User: The target is a pyridoxamine 5'-phosphate oxidase family protein from Actinomycetes, possibly a single domain: MRSTTYCNLVTTGPAGPTARLVQPFPADDELVVHLGTDPTSRKARQIRADDNVLLVYQRDRDRACVVAYCRARIQEDPATARRYFMPSWRAFWPDGPGDDFVVIRCEPYALEIWDARRGITPPPFGRRCARLEYRDDGVWELDDV
The starting design is an 81-residue minibinder: MKKKKRKKNNEPLSYEEYEELFDKFLEEKGSESVSFEKFLDFVVEEYGIDPDNEDLLFNIKYFLGLAKAKALAEEALKKKQ

This is the structural model for those sequences.
């Protein structure tokens, strides 16, 4: 039995940010995240215009949040669609991943984390998140701010 | 190599069990060693579970993605001090 996590995908539109619940695949070792969507959706249109997105993973029980700042890319090839199509999504795509299904590949360039359970509560007194930025040398570094 | 503590085949790991295993993994292997393959090997060694169970692999990968982000933050904060 597979467990699943939902997150909020935040995209940018002319009137500011918009968000909606999505069900992403697990991140890979480089923290790249894939998810499927309708290519005619507002989120897909907004990503084509502005590829800067957020993935917001909140766990109320842990008083914790991970925010991934990502560059998003829409992938339309059939092999990618087959790879990143969850079986439960046949409720929304009864015929599987066809012309009405695309994959969004989210590659993170920054992370913001606050996690009371793990003690990731930077000074002063836990009022700030830990922000990490991905550098050109492949290393995640803590931001001075 | 067999583990002292064994679990029945396909018995799910609880979230607390994953967290305990991950904390032990970090203590023994270091935060620079976090990868799906290395953590999976560690879980298999500690519990003797079937590494071909696709649902288990999916769940481990899902847990690990968020855990890795947090481990990077913990390590970075430690180095700043």
């Amino acid at each position: 039995m597979r467990s699943t996590t939902y997150c909020n995908l935040v995209t940018t539109g002319p009137a500011g940010p918009t968000a909606r619940l999505v069900q992403p695949f697990p991140a890979d070792d480089e923290l790249v995240v894939h998810l499927g969507t309708d290519p005619t959706s507002r989120k897909a249109r907004q990503i084509r215009a502005d590829d800067n997105v957020l993935l917001v993973y909140q766990r109320d029980r842990d008083r914790a949040c991970v925010v991934a700042y990502c560059r998003a890319r829409i992938q339309e090839d059939p092999a990618t669609a087959r790879r990143y199509f969850m079986p439960s999504w046949r409720a929304f795509w009864p015929d599987g991943p066809g012309d009405d299904f695309v994959v969004i590949r989210c590659e993170p360039y920054a992370l913001e984390i606050w996690d009371a359970r793990r003690g990731i509560t930077p000074p002063p007194f836990g009022r700030r998140c830990a922000r990490l930025e991905y550098r050109d040398d492949g290393v995640w570094e803590l931001d001075d701010v | 190599m067999k583990k002292k503590k064994r679990k029945k085949n396909n018995e799910p790991l609880s979230y607390e069990e994953y967290e305990e295993l991950f904390d032990k993994f970090l203590e023994e292997k270091g935060s620079e060693s976090v990868s799906f393959e290395k953590f999976l090997d560690f879980v298999v060694e500690e519990y003797g579970i079937d590494p071909d169970n696709e649902d288990l692999l999916f769940n481990i990968k899902y847990f690990l993605g968020l855990a890795k982000a947090k481990a990077l933050a913990e390590e970075a904060l430690k180095k700043k001090q």
Where do they meet?

Expert: The binder's third helix runs from the target's N-terminus and F25–P26 loop across strand residues Y57, V66 and L142. Its first helix faces target R59, R117 and R118. All structures and changes in binding here are predictions, not measurements.

User: True or false: E19P+D23S would boost affinity.

Expert: False; predicted affinity falls below that of the incumbent, the best design so far. Binder E19 and D23 lose their salt bridges to target R117 and R118. Proline may also disturb the helix.

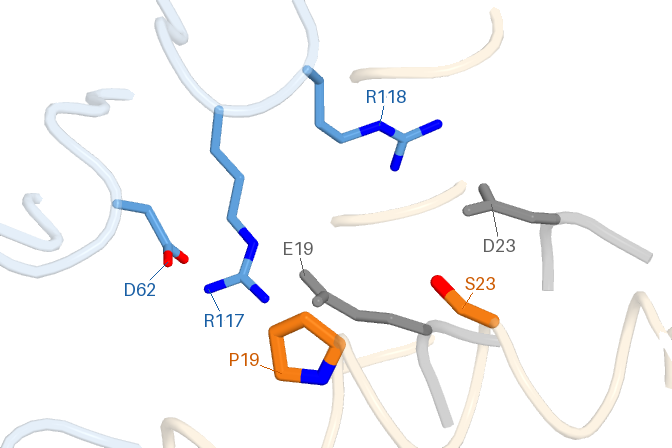
E19P+D23S near target D62, R117 and R118, with old side chains gray, new ones orange and target residues blue. Here and below, any dashes link polar atoms that lie close in one sampled model; the text goes by what most predictions agree on, which may be fewer bonds.

User: Is K70R+L77H bad news for binding?

Expert: Yes, predicted binding suffers badly, and the mutant cannot be placed reliably. In the incumbent, K70 pairs with target D115 beside V66 and I120, while L77 rests against target P122 and L142. Arginine may fit poorly, or histidine may be too polar.

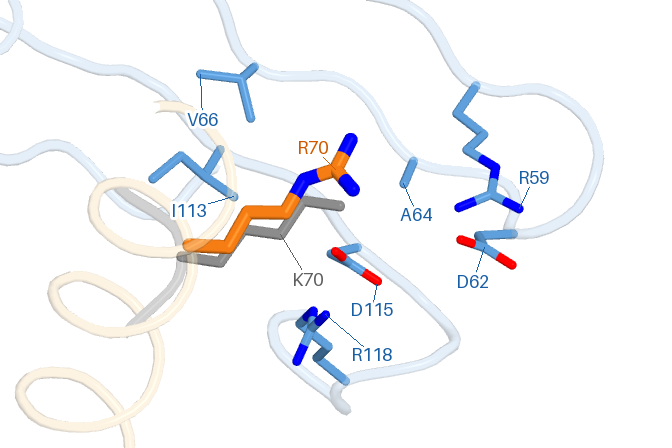
K70R near target V66, D115 and R118.

User: With F58L+A73L, would the binder hold on more firmly?

Expert: No, less firmly, as modelled. L73 reaches beyond target I120 to I113, A130 and L132, but L58 keeps only target P26, giving up R2, F25 and M86. Either replacement could be responsible.

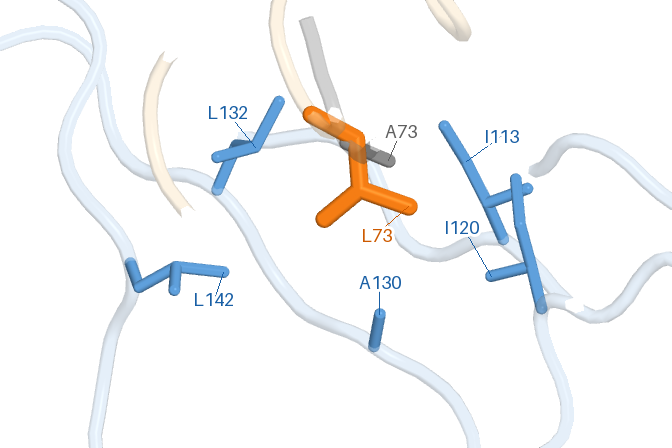
A73L near target I113, I120, A130 and L132.

User: Would Y62Q+G65V make binding worse or better?

Expert: Far worse in prediction, with no dependable binding position. The incumbent's Y62 hydrogen-bonds to target T5 and lies against F25 and P26, a surface glutamine probably covers poorly. Valine may also crowd target A27 and L31, which G65 just grazes.

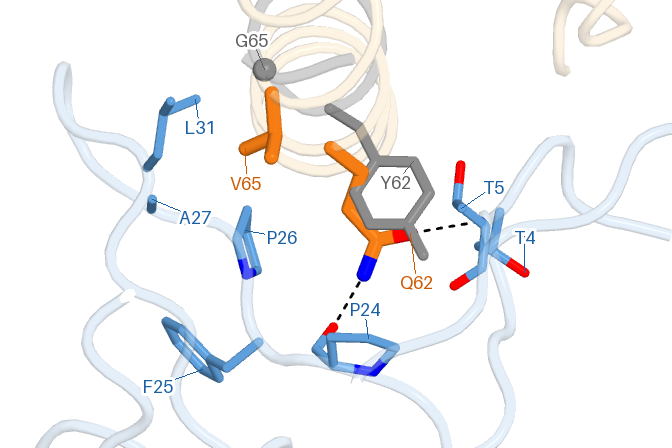
Y62Q+G65V near target T5, F25, P26, A27 and L31.

User: True or false: A73I+E74W would raise affinity.

Expert: False; computed affinity drops sharply and the arrangement becomes uncertain. Binder A73 and E74 both touch target I120, so enlarging them together may crowd it. Tryptophan also cannot keep the salt bridge to target R118.

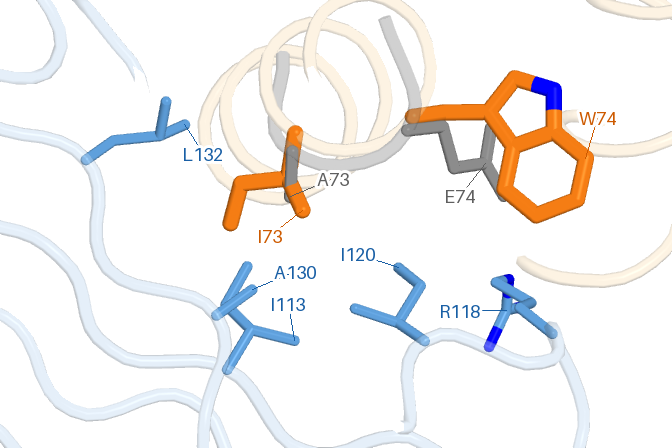
A73I+E74W near target I113, R118 and I120.

User: Does Y15W+F22H spell trouble?

Expert: No, the forecast is neutral, so the incumbent stays. W15 leans against target R59 as tyrosine does, and H22 gives up only a faint touch with target R118.

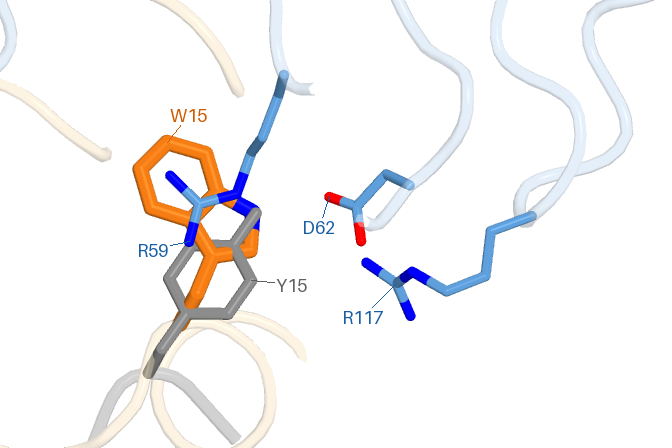
Y15W near target R59, D62 and R117.

User: Would D23V+K68W give a firmer hold?

Expert: No, a much weaker one is predicted, without a trustworthy complex. Valine cannot replace D23's salt bridge to target R118. Tryptophan may be too bulky where the slender K68 passes target L31 to hydrogen-bond with the backbone of D29.

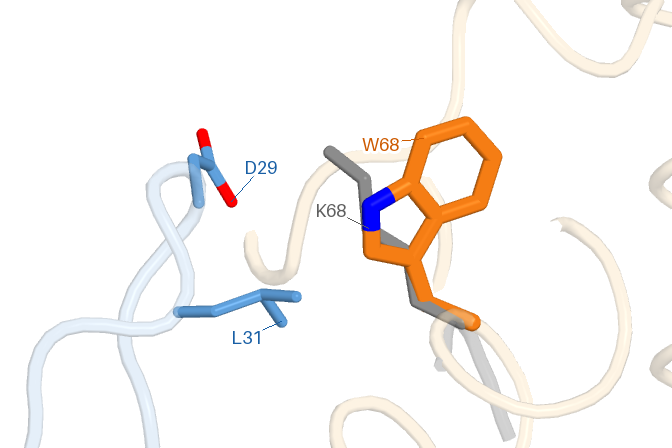
K68W near target D29 and L31.

User: Hypothetically, is F36H+E74F worse or better?

Expert: Neither, in the model, and it is not kept. H36 retains the backbone hydrogen bond to target D29, adds one to A27's backbone and touches D28. F74 stays against target I120 but loses the R118 salt bridge. The effects may cancel.

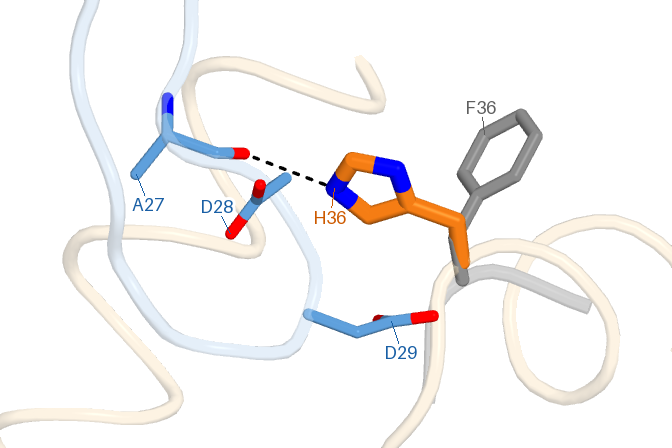
F36H near target A27, D28 and D29.

User: True or false: N59Q+L66I would improve affinity.

Expert: True, predicted affinity goes up, and this mutant becomes the incumbent. The contacts hardly explain it. Q59 only brushes target M1, whereas N59 hydrogen-bonds to the backbone of M1 and S3. I66 keeps target Y57 but loses V66. Elsewhere, binder K80 gains a salt bridge to target D144.

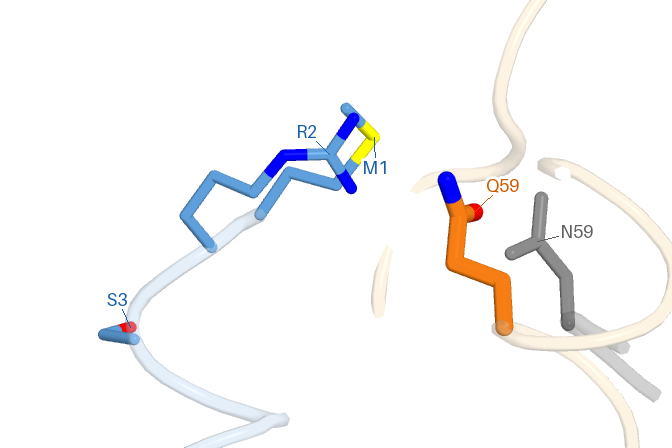
N59Q near target M1, R2 and S3.

User: Is F58Y+A69S bad news?

Expert: Yes, modelled binding suffers. Y58 gains a hydrogen bond to target P24's backbone but loses F25. S69 puts a hydroxyl near target V66, L111, I113 and L132, greasy neighbors that probably suit alanine better.

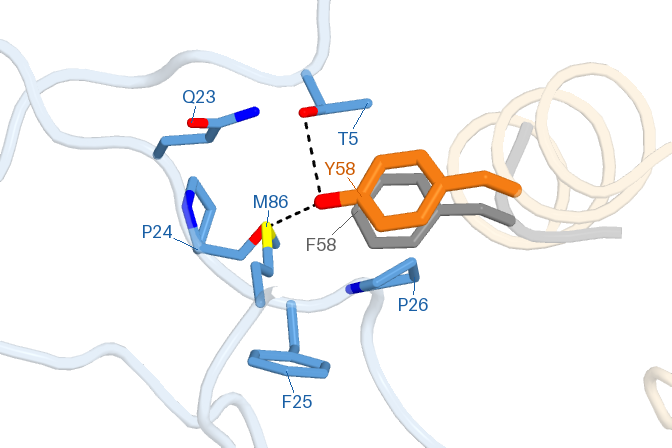
F58Y near target T5, P24, F25, P26 and M86.

User: Had F22W+I66L been chosen, would the grip be tighter?

Expert: No, it is expected to be about as tight, so I66 stays. W22, like F22, finds no lasting partner, while L66 regains target V66 alongside Y57. Either aliphatic side chain seems acceptable there.

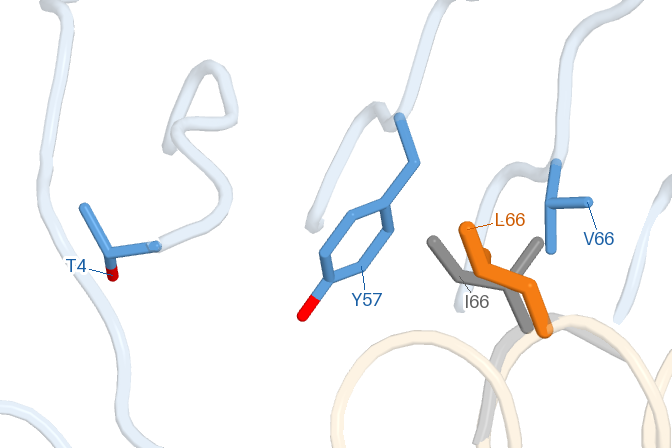
I66L near target T4, Y57 and V66.

User: Worse or better with Y62P+A76L?

Expert: Much worse, by prediction, with no convincing placement. Proline removes the ring that meets target T5, P26 and Y57 and the hydrogen bond to Y6's backbone, and may kink the helix. Leucine may not fit where A76 skims target L132 and L142.

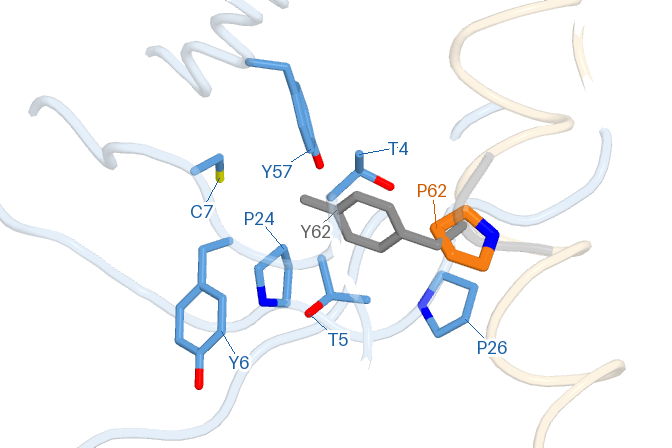
Y62P near target T5, Y6, P26 and Y57.

User: True or false: K61L+K80I would strengthen binding.

Expert: False; computed affinity goes down. L61 still touches target P26 and I80 still touches target L142, but the D144 salt bridge disappears. Lysine can offer both a greasy stem and a charged tip, which may matter here.

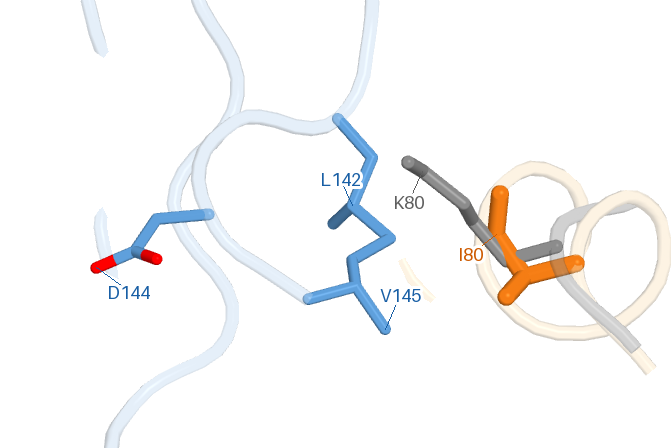
K80I near target L142, D144 and V145.

User: Would F58V+K61Y hurt?

Expert: Yes, predicted binding suffers greatly. F58 spans target T5, F25, P26 and M86, whereas V58 scarcely reaches P26. Y61 keeps lysine's contact with target P26. Short, beta-branched valine is a plausible cause, though not an isolated one.

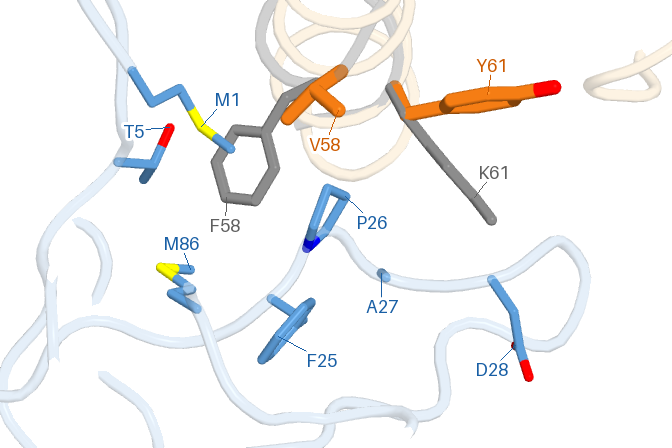
F58V+K61Y near target T5, F25, P26 and M86.

User: Would the binder hold more firmly with K68F+A76T?

Expert: No, far less firmly in the model, which finds no reliable arrangement. Phenylalanine cannot make K68's hydrogen bond to target D29's backbone, and threonine adds a branch beside target L132 and L142. Either could be the problem.

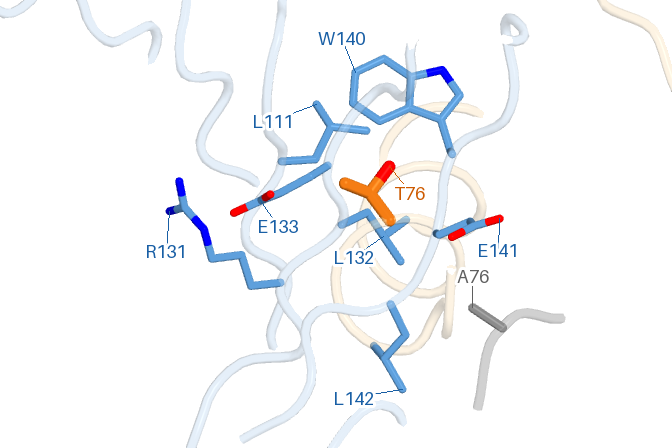
A76T, overlaid on the earlier design's pose, near target L132, W140 and L142.

User: Hypothetically, would E37S+F58M make things worse or better?

Expert: Better, as predicted, making this the new incumbent. Binder position 37 has no consistent target contact either way. M58 keeps only target P26, but binder Y62 gains target S3, F25 and a hydrogen bond to P24's backbone, while leaving Y57. Flexible methionine may let the tyrosine settle differently, though S37 could also contribute.

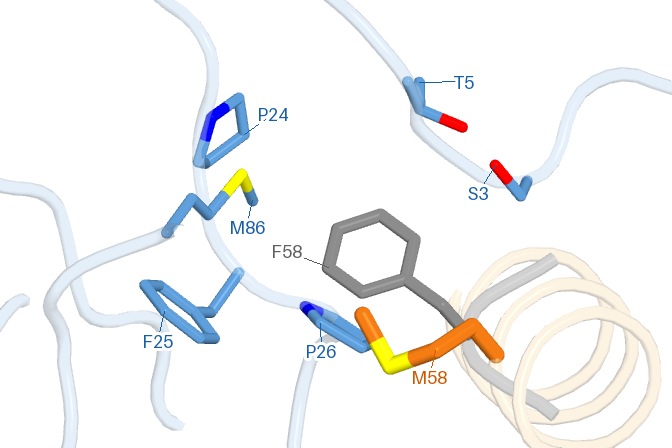
F58M near target T5, P24, F25, P26 and M86.

User: True or false: Y15F+F63Y would boost affinity.

Expert: False; predicted affinity falls steeply. F15 keeps target R59 but trades M1 for D62, and Y63, like F63, stays off the target. Binder Q59 and Y62 both lose target S3. These shifts only partly explain so large a drop.

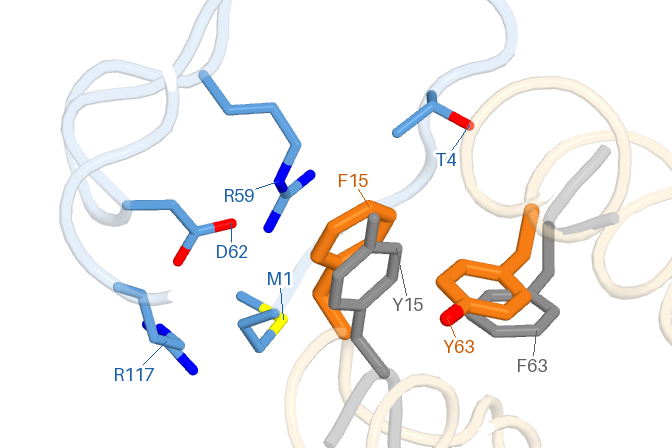
Y15F+F63Y near target M1, R59 and D62.

User: Which design is best overall?

Expert: The one carrying E37S+F58M+N59Q+L66I, predicted to bind far better than the start, with a confidently modelled interface: MKKKKRKKNNEPLSYEEYEELFDKFLEEKGSESVSFSKFLDFVVEEYGIDPDNEDLLMQIKYFLGIAKAKALAEEALKKKQ

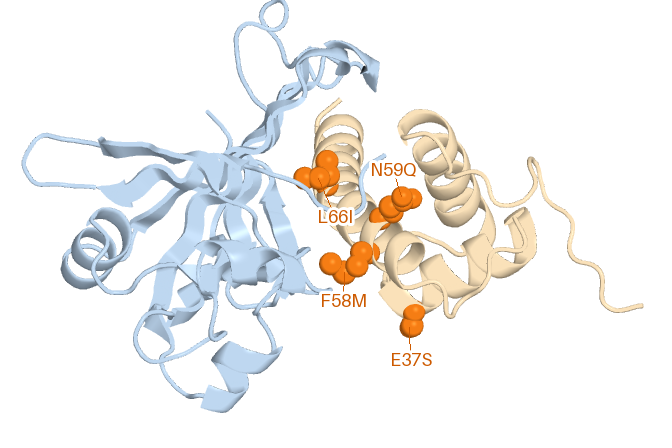
The final complex, with the target pale blue, the binder pale orange and side chains differing from the start as orange spheres.

User: What does this target want from a binder?

Expert: The predictions favor a third helix that carries most of the interface. At one end, binder Y62 spreads its ring over target S3–T5 and P24–P26, flanked by M58 against P26 and Q59, which in the final model hydrogen-bonds to M1's backbone. In the middle, they favor isoleucine or leucine at binder 66 against target Y57, with lysines at binder 68 and 70 for target D29's backbone and D115. Further along, binder L72 and L77 cover target W140, P122 and L142, alongside small alanines at 73 and 76 and lysine at 80. On the first helix, they favor tyrosine or tryptophan at 15 against target R59, and acids at 19 and 23 facing target R117 and R118.

They argue against helix prolines, aromatics at binder 68, enlarging 73 or 76, losing Y62, and leucine, valine or tyrosine at 58. Every mutant pairs two replacements, so each single-position preference remains an inference.